Researcher: The target is protein yffB from Pseudomonadota: MTQIFGIKNCDTIKKAKKWLDENQVEYTFHDYRVDGLDRNWLEKTESQLGWEKLLNQRGTTFRQLSDEQKHNLDRESAIELMLSAPAMIKRPVLIHNEQYFLGFKPADYEVIFNS

The starting minibinder is: MTIKEAMKEYVEKKDASALPFYRALEKGKPSKKLFIKIYDEHDLMYEYLLDKLEPEIDYILKQ

Here is the predicted structure of the unmutated complex.
Amino acid sequence: MTQIFGIKNCDTIKKAKKWLDENQVEYTFHDYRVDGLDRNWLEKTESQLGWEKLLNQRGTTFRQLSDEQKHNLDRESAIELMLSAPAMIKRPVLIHNEQYFLGFKPADYEVIFNS
Amino acid sequence: MTIKEAMKEYVEKKDASALPFYRALEKGKPSKKLFIKIYDEHDLMYEYLLDKLEPEIDYILKQ
Repeated sequence: MTQIFGIKNCDTIKKAKKWLDENQVEYTFHDYRVDGLDRNWLEKTESQLGWEKLLNQRGTTFRQLSDEQKHNLDRESAIELMLSAPAMIKRPVLIHNEQYFLGFKPADYEVIFNS
Repeated sequence: MTIKEAMKEYVEKKDASALPFYRALEKGKPSKKLFIKIYDEHDLMYEYLLDKLEPEIDYILKQ
């Protein structure tokens, strides 16, 4: 079972989908903004990947946070931020055979799907 | 280098599909709204620009 999660109109998501299609991988895509973002799912995902990796601290929303918000950042506040602003979740999240992966690089996917 | 020059470079050397973002910037000034849209829709271009011009982008996003 292969599921990819992110935001529909993002170029990285488009590249990941193209790689999966070209490699005949059957998958589902979940768009956080269209299909929703479940707290239990996000908490599970965070437990597998870690909030520090999962939260996009280079992104536009993070850079707009106050110094106090950045200073007080922890697991719980990171989860609340990602629930309120799904774009802050690094994309794509790949779940393949119950294993969790973050981001897209063709070389990484070749290892994941050819092992 | 400027944000405009870096976008032009990205469109020409990396991914021509980013052209609409370059054209929007060419007619105006960089704005927070533009960079939020770039991050949402063309995150690879966002990362390319950020790697070259982080202080400038950070300034724009904090306005």

Modeller: Every structure and binding effect here is computed, not measured.

Researcher: Binder Asp43 touches target Cys10, Asp11 and Thr12 and salt-bridges Arg91; binder Tyr46 contacts target Arg58, Gly59, Thr60 and Arg63. Does p.Asp43Tyr with p.Tyr46Gln make the binder stickier?

Modeller: No, it is predicted to be less sticky. No reliable bound arrangement emerges, so the cause is unclear.

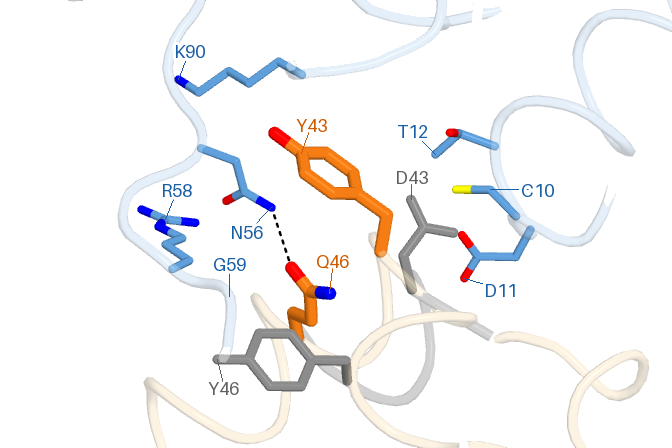
Changes p.Asp43Tyr and p.Tyr46Gln (old side chains gray, new orange) near target Asp11, Thr12 and Arg58 (blue). Only one of the repeated predictions is pictured each time, with dashes for its possible hydrogen bonds; a bond that most other predictions lack is treated as absent in the text.

Researcher: Binder Leu61 rests against target Thr60 and Arg63. Would p.Leu61Ser hurt binding?

Modeller: No real effect is predicted, so leucine stays. Serine keeps both contacts and hydrogen-bonds to Thr60, perhaps offsetting the lost hydrophobic surface.

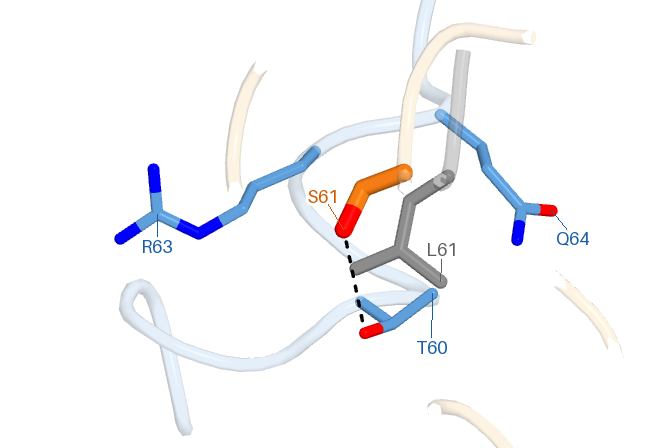
Change p.Leu61Ser beside target Thr60, Arg63 and Gln64.

Researcher: Binder Tyr39 nestles among target Asn56, Gly59, Thr60, Ala87 and Arg91; binder Asp51 pairs with target Arg58. Would one anticipate weaker binding from p.Tyr39His, p.Asp43Asn and p.Asp51Trp?

Modeller: Yes, weaker binding is anticipated, with placement uncertain. Shrinking the ring or removing either acid could contribute.

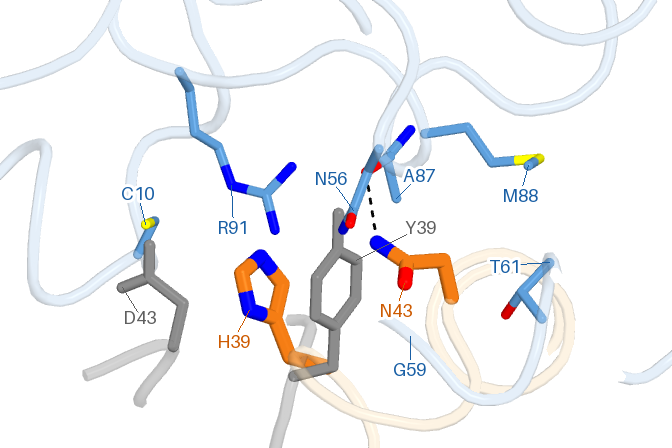
Changes p.Tyr39His and p.Asp43Asn near target Asn56, Ala87 and Arg91.

Researcher: Binder Asp40 and Asp58 salt-bridge target Arg33 and Arg63 respectively; binder Glu41 shares a backbone hydrogen bond with target Asp11. Would p.Asp40Gln, p.Glu41Tyr and p.Asp58Gln strengthen the grip?

Modeller: No, the predicted grip weakens. The new contacts are unresolved, but neutral glutamines cannot keep those salt bridges.

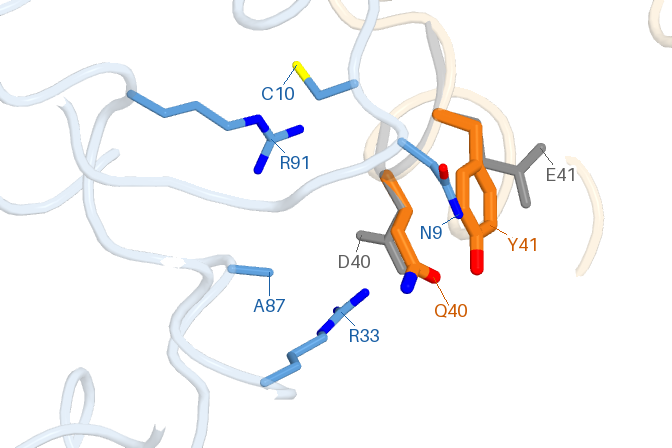
Changes p.Glu41Tyr and p.Asp40Gln, overlaid on the earlier pose, near target Asn9 and Arg33.

Researcher: Binder Leu50 lies against target Arg58 and Arg63. Do p.Asp40Gln, p.Leu50Gln and p.Asp51Glu make the binder stickier?

Modeller: No, this candidate is modelled as less sticky, with no dependable placement. Lost charge pairing or hydrophobic packing may matter.

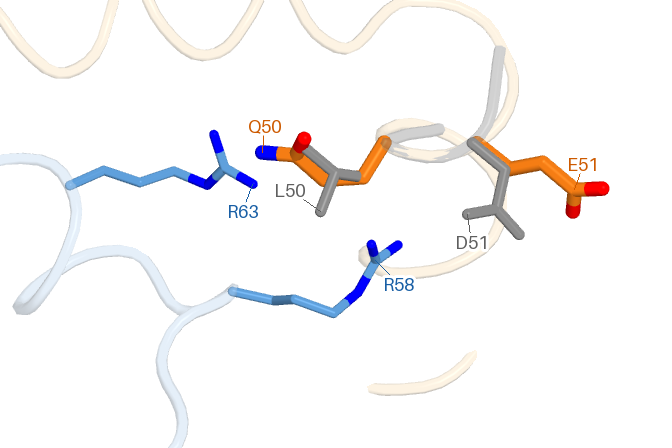
Changes p.Leu50Gln and p.Asp51Glu, overlaid on the earlier pose, near target Arg58 and Arg63.

Researcher: Binder Glu47 also pairs with target Arg58. Would p.Asp40Gln, p.Asp43Lys and p.Glu47Gln hurt?

Modeller: Yes, they are predicted to hurt. The geometry is uncertain, but removing acids and adding lysine probably suits this arginine-rich surface poorly.

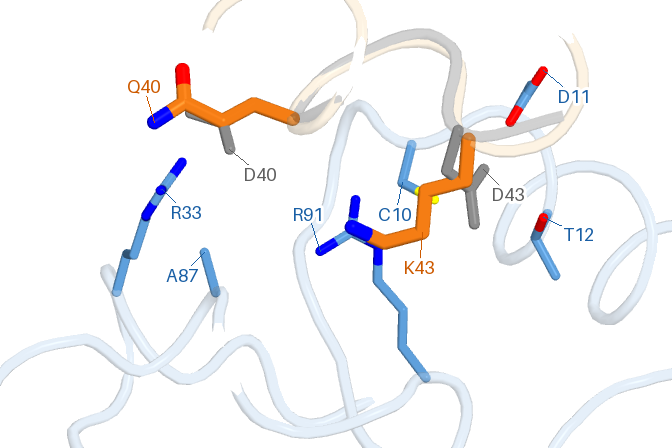
Changes p.Asp43Lys and p.Asp40Gln, overlaid on the earlier pose, near target Asp11, Arg33 and Arg91.

Researcher: Binder Tyr10 only grazes target Asp11. Would one expect p.Tyr10Phe, p.Asp40Gly and p.Asp51Ala to reduce binding?

Modeller: Yes, weaker binding is expected, without a clear docking position. Again, acids that partner target arginines disappear, a plausible cause.

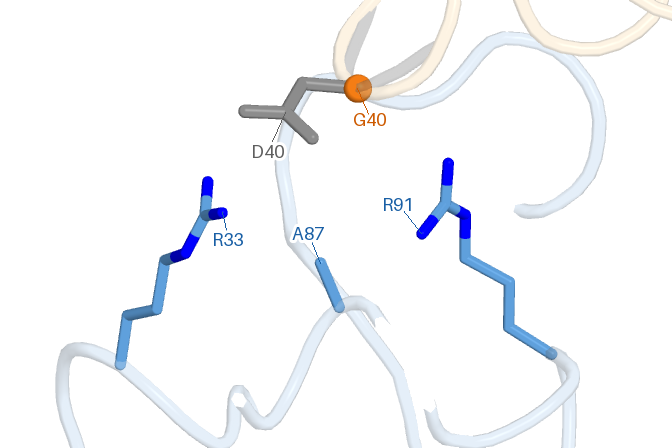
Change p.Asp40Gly, overlaid on the earlier pose, near target Arg33, Ala87 and Arg91.

Researcher: Would p.Asp40Glu alone, lengthening the acid paired with target Arg33, strengthen the grip?

Modeller: Yes, predicted binding strengthens, and this becomes the working design. Glutamate keeps the bridge, reaches target Ala87 and hydrogen-bonds through its backbone to target Arg91. Extra reach with the same charge probably helps.

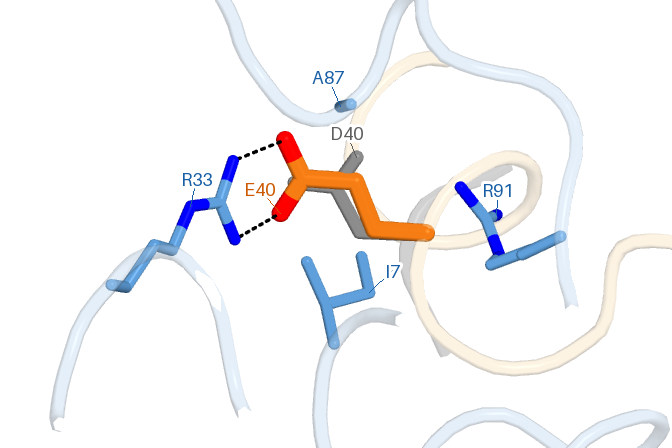
Change p.Asp40Glu beside target Ile7, Arg33, Ala87 and Arg91.

Researcher: Binder Arg23 has no lasting target contact. Does p.Arg23Lys make the binder stickier?

Modeller: No, it is modelled as about equally sticky and is not kept. Lysine likewise finds no regular partner.

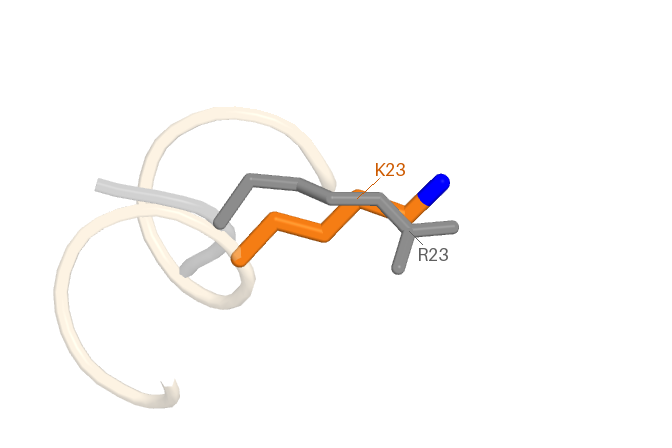
Change p.Arg23Lys, with no target residue close enough to draw.

Researcher: Binder Met45 merely brushes target Asp11. Would p.Met45His hurt?

Modeller: Yes, it is predicted to hurt badly, leaving no trustworthy bound arrangement. Its contacts don't explain this; methionine might support the binder's own fold.

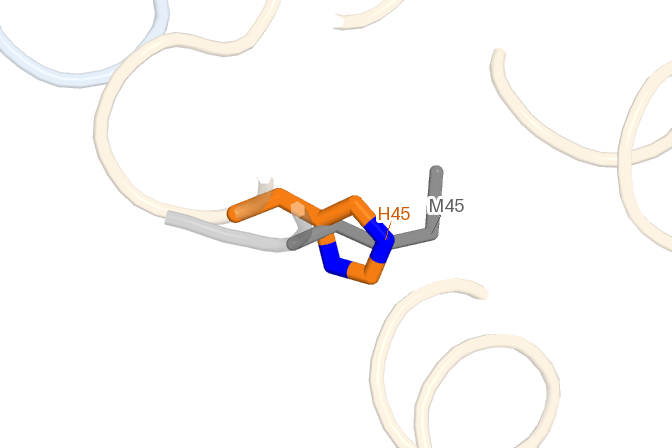
Change p.Met45His, with no target residue close enough to draw.

Researcher: Binder Glu41 still bonds to target Asp11's backbone, and binder Leu61 meets target Thr60 and Arg63. Would one anticipate weaker binding from p.Glu41Asp with p.Leu61Met?

Modeller: Yes, weaker binding is anticipated. Methionine adds contact with target Gln64, but aspartate loses the backbone bond, which may outweigh that gain.

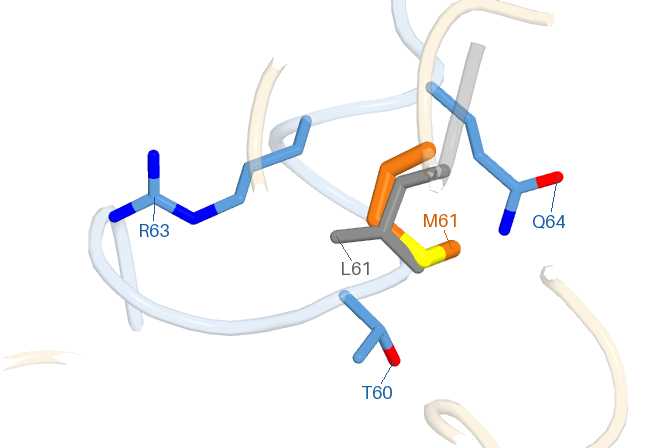
Change p.Leu61Met beside target Thr60, Arg63 and Gln64.

Researcher: Binder Tyr39 hydrogen-bonds to target Asn56 and Ala87; binder Leu44 touches target Asp11 and Lys15. Would p.Tyr39Phe with p.Leu44Ile strengthen the grip?

Modeller: No, predicted binding stays roughly level, and neither is kept. Both preserve the packing, while phenylalanine loses those hydrogen bonds, suggesting the ring matters more than its hydroxyl.

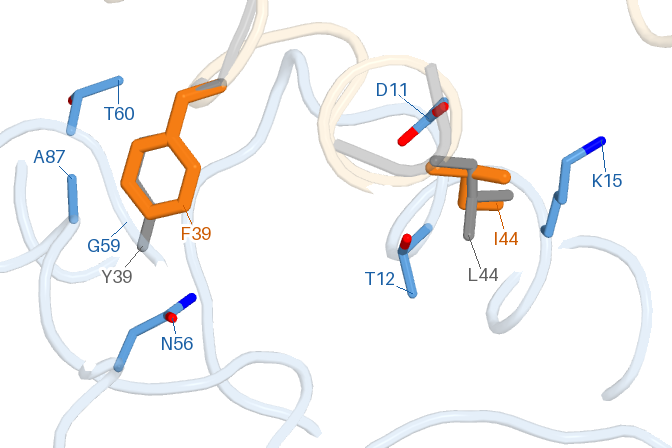
Changes p.Tyr39Phe and p.Leu44Ile near target Lys15, Asn56 and Ala87.

Researcher: Binder His42 leans on target Asp11. Does p.His42Lys, together with p.Arg23Lys away from the interface, make the binder stickier?

Modeller: Yes, it is predicted to be stickier, and both join the working design. Binder Lys42 salt-bridges Asp11, although binder Asp43 loses its bridge to target Arg91. Since p.Arg23Lys alone does little, the new charge pair probably explains the gain.

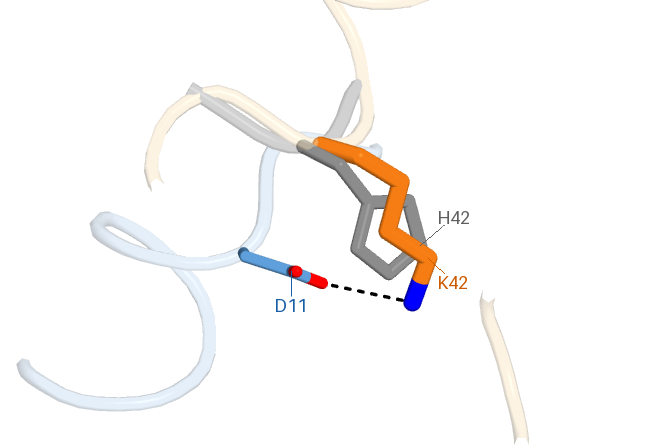
Change p.His42Lys beside target Asp11.

Researcher: Binder Glu40 pairs with target Arg33 and contacts target Ala87 and Arg91. Would p.Glu40Tyr hurt?

Modeller: Yes, a large loss is predicted. Tyrosine lies against target Ile7, Arg33 and Ala87, but packing apparently cannot replace the salt bridge and backbone bond.

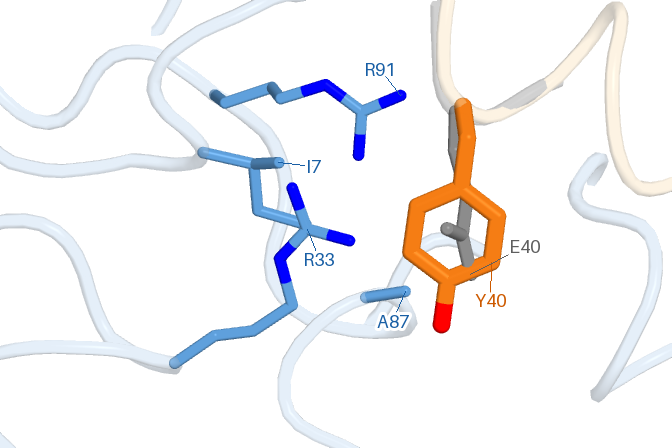
Change p.Glu40Tyr beside target Ile7, Arg33, Ala87 and Arg91.

Researcher: Binder Phe35 skims target Thr60, binder Glu41 bonds to target Asp11's backbone, and binder Leu44 touches target Lys15. Would one anticipate weaker binding from p.Phe35Leu, p.Glu41Gln and p.Leu44Glu?

Modeller: No, better binding is anticipated, and all three enter the working design. Leucine still skims Thr60, glutamine keeps the backbone bond and adds contact with target Asn9, and glutamate salt-bridges Lys15. Either new contact could help; no change is isolated.

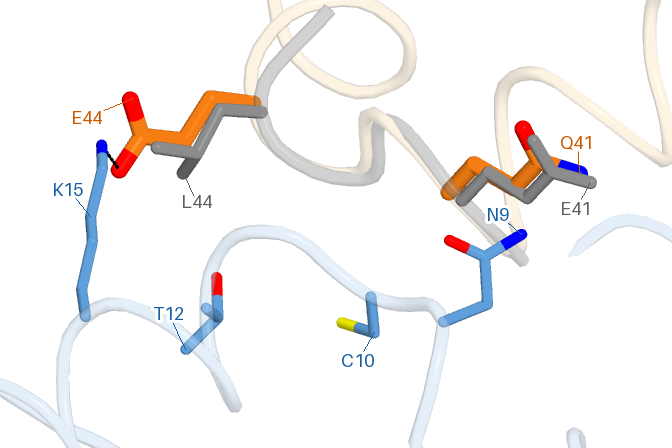
Changes p.Glu41Gln and p.Leu44Glu near target Asn9 and Lys15.

Researcher: Binder Lys14 and Tyr48 lack persistent target contacts, while binder Glu44 pairs with target Lys15. Would p.Lys14His, p.Glu44Leu and p.Tyr48Phe strengthen the grip?

Modeller: No, the modelled grip weakens. Leucine touches Lys15 without pairing charges, and binder Gln41 loses target Asn9. This supports an acid at 44, though the other changes may contribute.

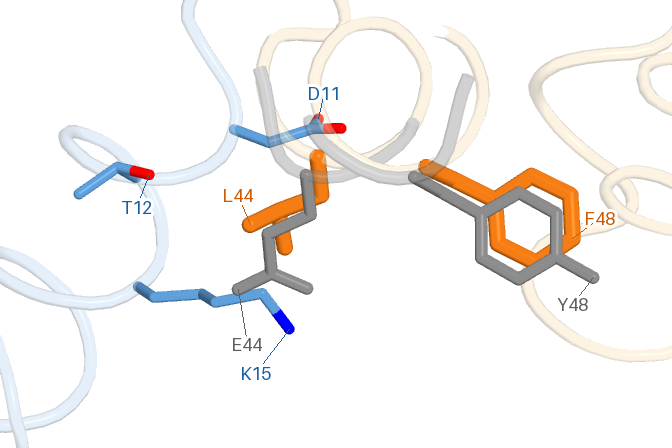
Changes p.Glu44Leu and p.Tyr48Phe with target Asp11, Thr12 and Lys15.

Researcher: Binder Leu35 grazes target Thr60, binder Tyr39 sits against target Asn56, Gly59, Thr60 and Ala87, and binder Asp43 hydrogen-bonds to target Thr12. Do p.Leu35Gly, p.Tyr39Arg and p.Asp43Ala make the binder stickier?

Modeller: No, this candidate is predicted to be far less sticky, with no reliable placement. Arginine may repel target Arg91, glycine may loosen the helix, and alanine cannot make side-chain hydrogen bonds.

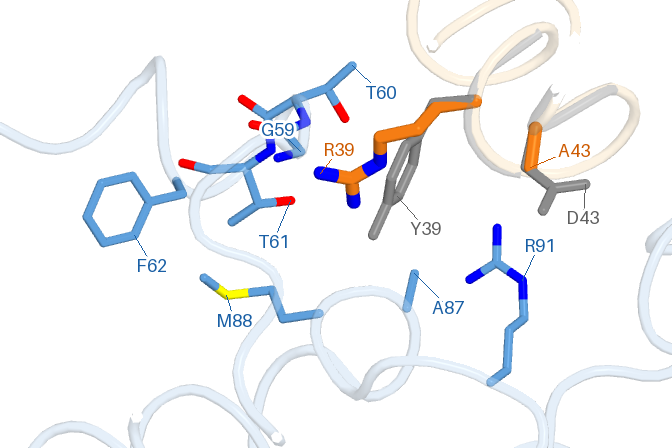
Changes p.Tyr39Arg and p.Asp43Ala, overlaid on the earlier pose, near target Thr60, Ala87 and Arg91.

Researcher: Which design is best overall?

Modeller: The one carrying p.Arg23Lys, p.Phe35Leu, p.Asp40Glu, p.Glu41Gln, p.His42Lys and p.Leu44Glu. It is predicted to bind far better than the start, with a confidently modelled interface: MTIKEAMKEYVEKKDASALPFYKALEKGKPSKKLLIKIYEQKDEMYEYLLDKLEPEIDYILKQ

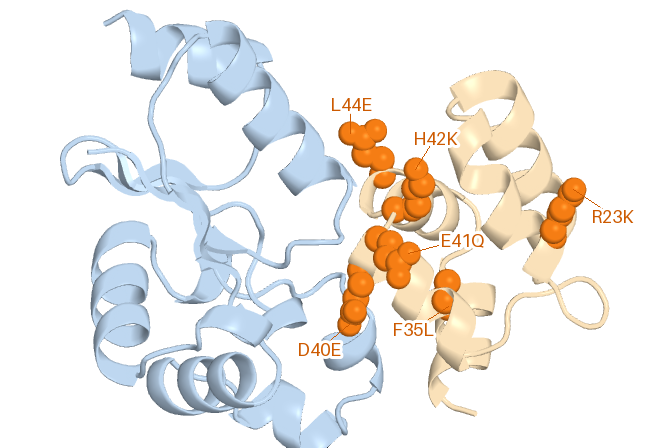
The final complex, with the target pale blue, the binder pale orange and changed side chains as orange spheres.

Researcher: What does this target want from a binder?

Modeller: The predictions favor matched charges. The clearest case is binder Glu40 against target Arg33, followed by binder Lys42 against target Asp11 and, less certainly, binder Glu44 against target Lys15. Binder Glu47 and Asp51 pair with target Arg58, and binder Glu54 and Asp58 with target Arg63, though none is tested alone.

They also favor keeping the binder's packing: an aromatic ring at 39 and, tentatively, Tyr46 and Leu50. Position 41 appears to want a residue that preserves its backbone bond, such as glutamine, while position 61 tolerates serine.

They argue against trading the acid at 40 for aromatic bulk, or putting histidine at 45 despite its scant target contact. Every candidate replacing binder Asp43 also fares worse, always alongside other changes, so that acid is safest kept facing target Thr12.